User: What can you tell me about this starting design and how it sits on its target, a glycosyltransferase family 2 protein from Roseobacteraceae?

Target, possibly a single domain: MNWGLSATILAPAADILRFAAYHIELGAHRLYIYLDDDNPAAFNPLKDHPKVRVQTCDAAHWKKLGGRRPVKHQARQTMNATHAYHRRAEVDWLIHMDADEFTWMPTSSLCRT

Starting nanobody: QVQLVESGGGLVQAGGSLRLSCAASGRTSGIPTMGWFRQAQGKEREFVATIIVLFSVPYYTNSVKGRFTISRDDATNTVYLQMNSLKPEDTAIYYCAAARPTPYGYYSDPDSYDYWGQGTQVTVSS

Model: The nanobody has no reliably predicted position on the target, so there are no contacts to describe yet. All structures and outcomes here come from computation rather than measurement. Residues are numbered sequentially along each chain, not by an antibody scheme.

User: What happens with I52→Y and V57→K, both in the nanobody's CDR2?

Model: Predicted binding is weaker, so the start remains the best design so far. Neither version settles into a dependable pose, which leaves no contacts to explain the difference.

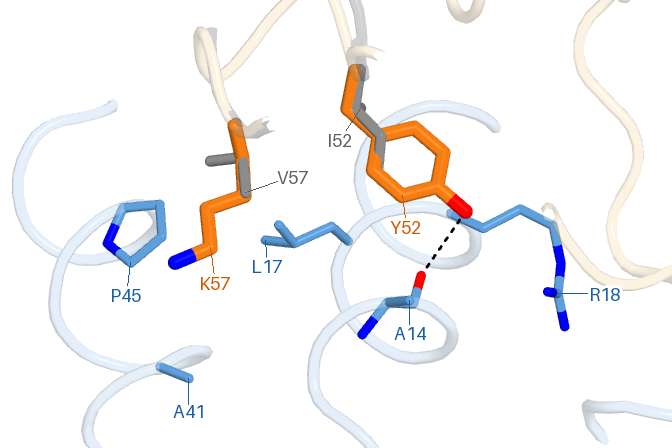
I52→Y and V57→K near target A14, L17, R18 and P45, with old side chains gray, new ones orange and target residues blue. The close-ups each come from a single predicted structure, whose polar contacts are dashed; the text counts only contacts that most of the models share.

User: And P103→Y in CDR3?

Model: This swap is predicted to boost binding, making it the best design so far. A well-defined pose appears, with Y103 resting against target F19, Y22, H23 and P106. Tyrosine's broad ring plausibly suits these other rings better than compact proline does.

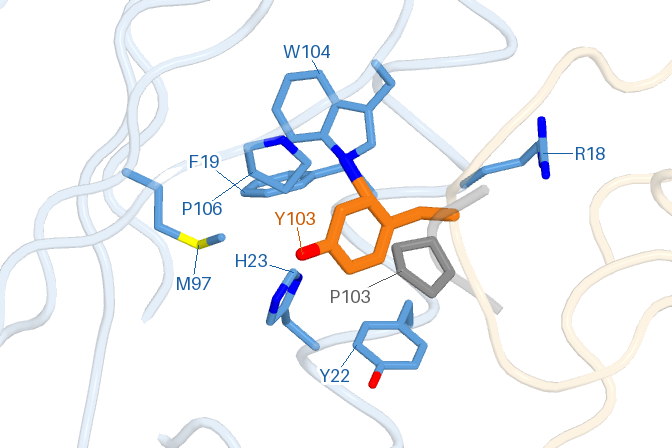
P103→Y beside target F19, Y22, H23 and P106.

User: From there, what about P101→V with Y103→P in CDR3?

Model: Predicted binding is about the same, and the Y103 design stays. The pose shifts, and neither new residue holds a steady contact, whereas P101 grazed target Y22 and Y103 had its ring cluster.

Elsewhere, nanobody F55 gains target I24, V57 trades target P45 for R18, and T102 hydrogen-bonds to target E25. Nanobody I52 loses target L17, and Y59 loses its hydrogen bond to target A14's backbone. Gains and losses seem to cancel.

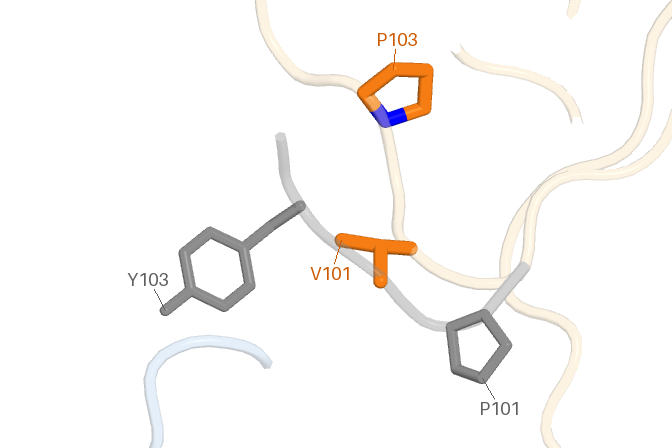
P101→V and Y103→P, with the old binder laid onto the new pose.

User: How does F55→Y in CDR2 fare with Y103→S?

Model: That variant is a far poorer predicted binder and is dropped. F55 nestles among target L17, A20, A21, P45, L46 and H49, but the variant has no reliable pose. A hydroxyl may be unwelcome in that mostly nonpolar pocket, though Y103's ring disappears too, so neither swap can be singled out.

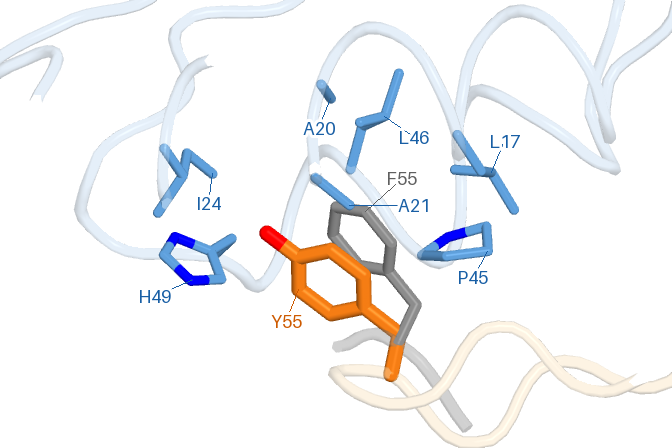
F55→Y near target L17, A20, A21, P45, L46 and H49, with the variant laid onto the earlier design's pose.

User: What does L54→A in CDR2 do?

Model: It leaves predicted binding essentially unchanged and is not kept. Leucine reaches target A21, I24 and H49, while alanine reaches only A21, suggesting the extra reach adds little.

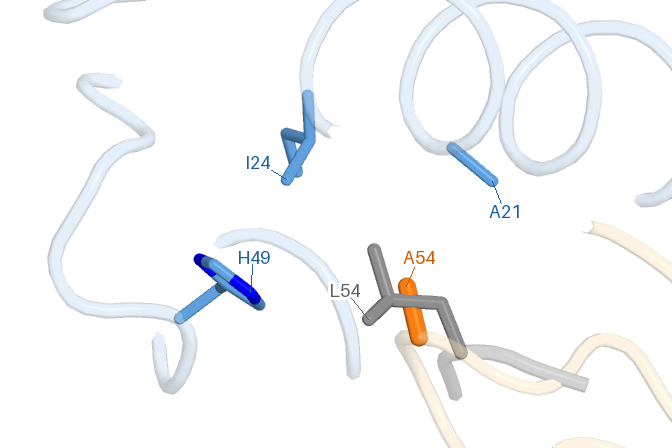
L54→A beside target A21, I24 and H49.

User: And L54→V?

Model: Predicted binding again holds level, so L54 stays. Valine keeps target A21 and meets E25 in place of I24 and H49. This position appears to tolerate nonpolar side chains of several sizes.

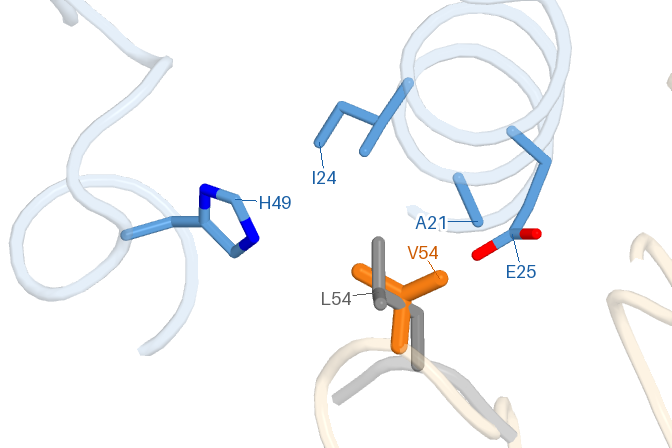
L54→V beside target A21, I24, E25 and H49.

User: What about I52→L with Y103→P?

Model: The pair is predicted to diminish binding and is set aside. Nanobody I52 lies against target L17 and R18, and Y103 against its ring cluster, but the variant's placement becomes uncertain. This is the starting sequence with leucine at 52, so leucine apparently cannot make up for the missing tyrosine.

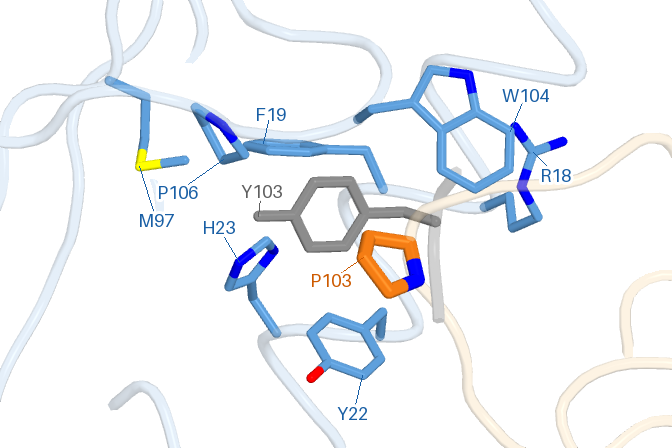
Y103→P near target F19, Y22, H23 and P106.

User: Suppose CDR3 takes Y103→A and Y106→Q?

Model: There is no clear change in predicted binding, and neither swap is kept. A103 gives up the ring cluster and only brushes target R18. Nanobody Y106 skims target D15 and R18, and Q106 skims just R18. Nanobody Y104 also loses its backbone hydrogen bond to R18. The contacts don't explain why these losses cost so little, but Y103's ring is evidently dispensable here.

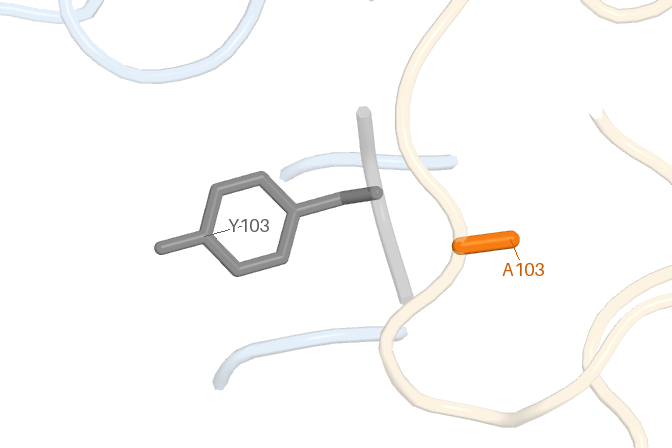
Y103→A, with the old binder laid onto the new pose.

User: How about F55→M?

Model: Predicted binding is much weaker, so F55 stays. Its contacts in the pocket between target L17 and H49 give way to an unresolved pose. Methionine is also hydrophobic, so the pocket probably needs the shape of a flat, rigid ring as well.

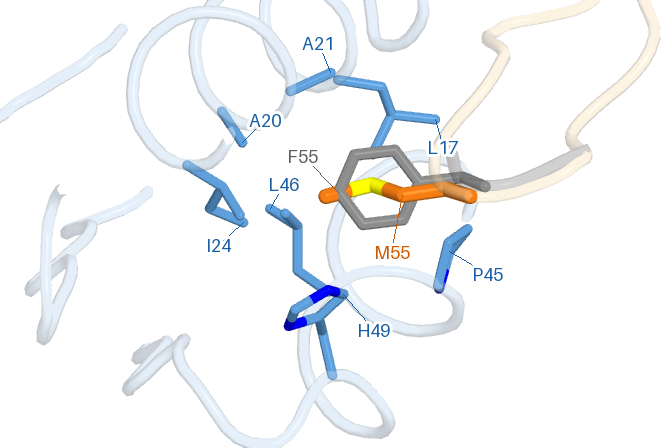
F55→M near target L17, A20, A21, P45, L46 and H49.

User: What comes of T102→A with Y106→F in CDR3?

Model: The variant is a comparable predicted binder, leaving the Y103 design in place. Threonine and alanine at 102 both just graze target R18 and Y22. F106 keeps tyrosine's faint touch on target R18 but not on D15. Neither lost hydroxyl seems important.

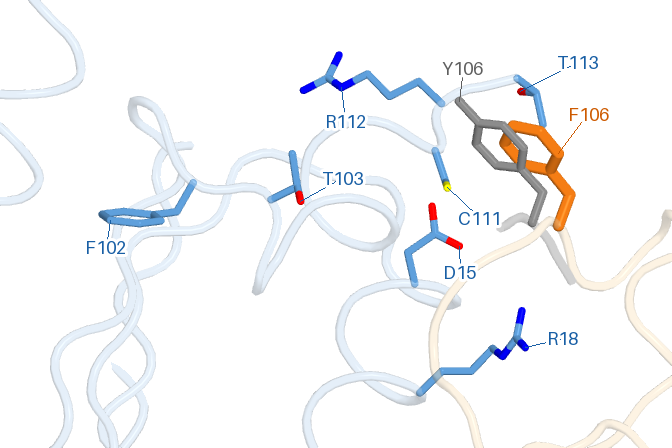
Y106→F near target D15 and R18.

User: And I52→F with Y103→P?

Model: Predicted binding is stronger, and this becomes the best design so far. F52 keeps isoleucine's contacts with target L17 and R18 and adds A14. P103 retains only target Y22 from the ring cluster, but its backbone hydrogen-bonds to R18. Nanobody P101 now leans on target E25.

This variant differs from the start only at 52, and leucine there gives no settled pose. That points to phenylalanine, whose larger face may cover the target helix better.

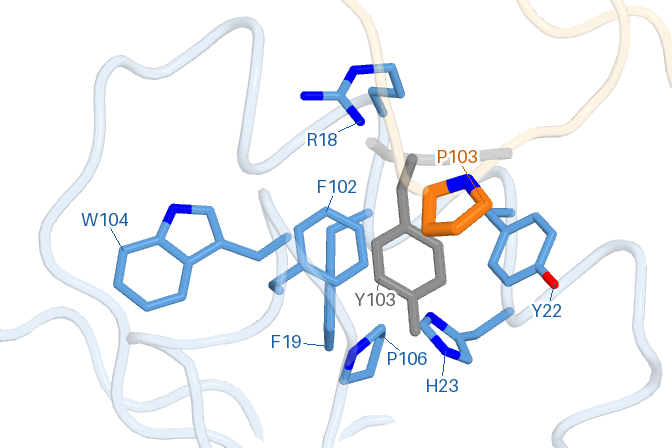
Y103→P beside target R18, F19, Y22, H23 and P106.

User: On that design, what does Y107→A in CDR3 do?

Model: It is predicted to diminish binding sharply and is discarded. Y107 rests on target A14, and with alanine the nanobody has no dependable placement. That modest contact hardly explains such a drop, so the ring may also support CDR3's shape.

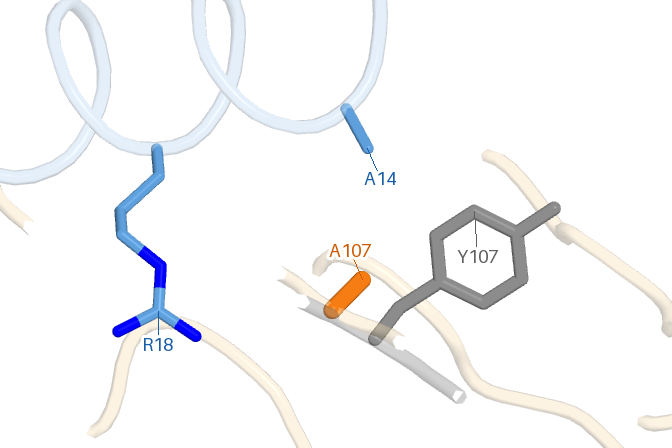
Y107→A near target A14 and R18.

User: What about G30→Y in CDR1?

Model: This makes a much poorer predicted binder, so glycine stays. G30 only skims target E25, yet with tyrosine the pose is no longer reliable. There may be no room for a side chain, or the loop may need glycine's flexibility.

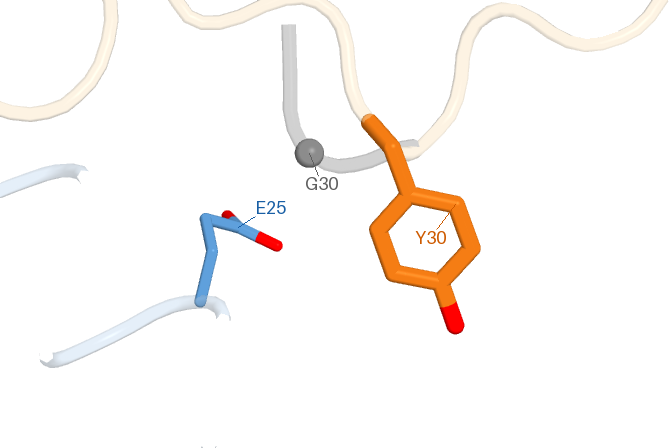
G30→Y near target E25.

User: And G30→N?

Model: Predicted binding is far weaker here too, and the F52 design stands. The light touch on target E25 again gives way to an uncertain pose. Since a smaller, polar side chain also costs so much, glycine itself seems to matter.

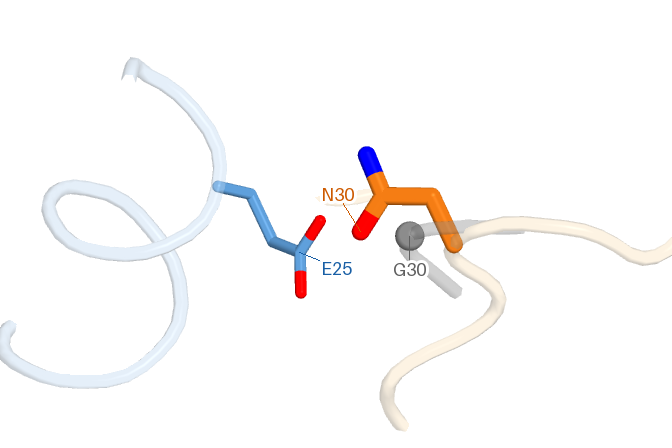
G30→N near target E25.

User: How does Y104→W in CDR3 fare?

Model: Predicted binding hardly moves, so tyrosine is retained. Tryptophan loses tyrosine's contacts with the target's own W104 and M105 but keeps the backbone hydrogen bond to target R18. The main chain may count for more here than the choice of ring.

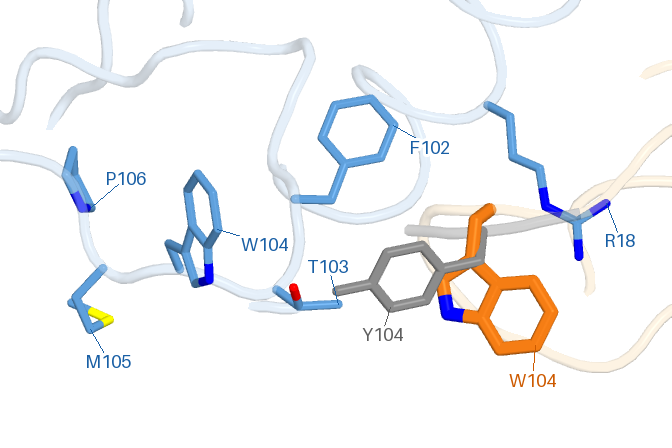
Nanobody Y104→W near target R18, W104 and M105.

User: What happens with V57→A in CDR2?

Model: The variant is a better predicted binder and becomes the best design so far. Valine touches target L17 and P45, and alanine only P45, while nanobody F55 gains target I24. A smaller neighbor may let F55 settle more comfortably into its pocket.

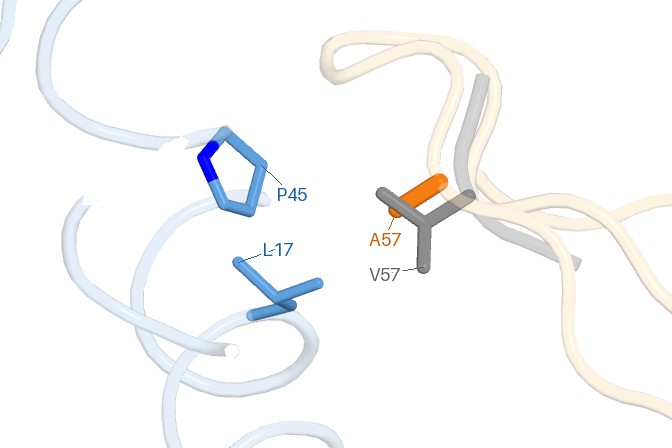
V57→A beside target L17 and P45.

User: And P32→L in CDR1 with P101→V in CDR3?

Model: Together they are predicted to boost binding, and both are kept. P32 grazes target A21, whereas L32 lies against target R18, which nanobody F52 no longer contacts. V101 keeps proline's contacts with target Y22 and E25 and adds A21. Both may fit the helix more closely, but neither is tested alone, so the credit is shared.

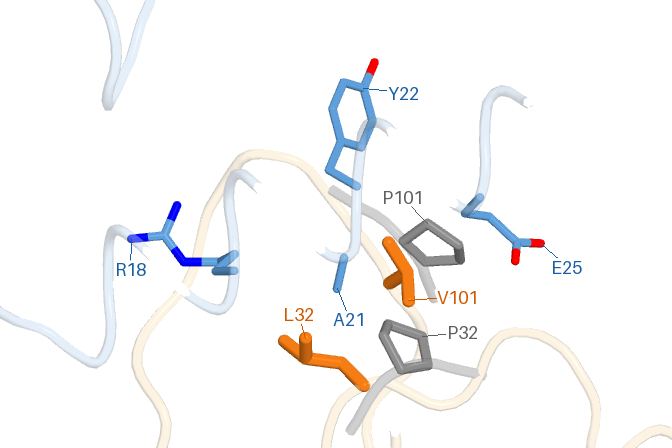
P32→L and P101→V beside target R18, A21, Y22 and E25.

User: Which design is best overall?

Model: That last variant, which carries P32→L, I52→F, V57→A and P101→V, with proline back at 103. Its predicted binding is far stronger than the start's, and its interface is modelled with confidence.

Final nanobody: QVQLVESGGGLVQAGGSLRLSCAASGRTSGILTMGWFRQAQGKEREFVATIFVLFSAPYYTNSVKGRFTISRDDATNTVYLQMNSLKPEDTAIYYCAAARVTPYGYYSDPDSYDYWGQGTQVTVSS

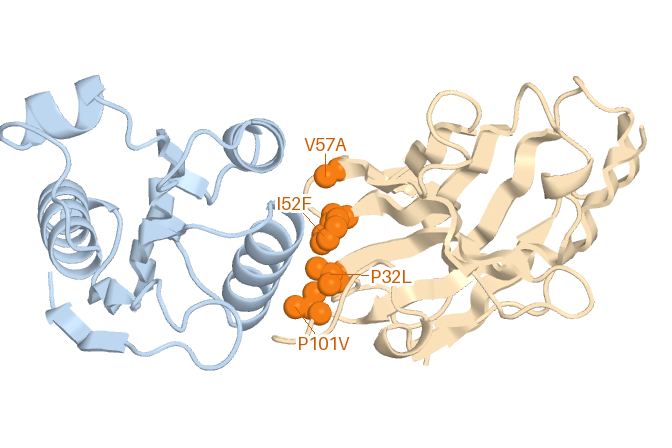
The whole final complex, with the target pale blue, the binder pale orange and side chains that differ from the start as orange spheres.

User: So what does this target want from a binder?

Model: The predictions favor nonpolar coverage of the target's helical face from A14 to E25 and the adjoining P45, L46 and H49. In CDR2, that means phenylalanine at 55 to fill the pocket, phenylalanine at 52 over target A14 and L17, and a small alanine at 57 against target P45. Position 54 accepts leucine, valine or alanine.

Nanobody L32 and V101 are favored as a pair, covering target R18, A21, Y22 and E25. Hydrogen bonds complete the modelled interface: nanobody Y59 reaches target A14's backbone, and the backbones of nanobody P103 and G105 engage target R18.

The predictions also favor keeping nanobody G30 and Y107, despite their sparse contacts. They argue against tyrosine or asparagine at 30, alanine at 107 and methionine at 55. Tyrosine at 52 or 55 and lysine at 57 are suspect too, although each appears only alongside another swap.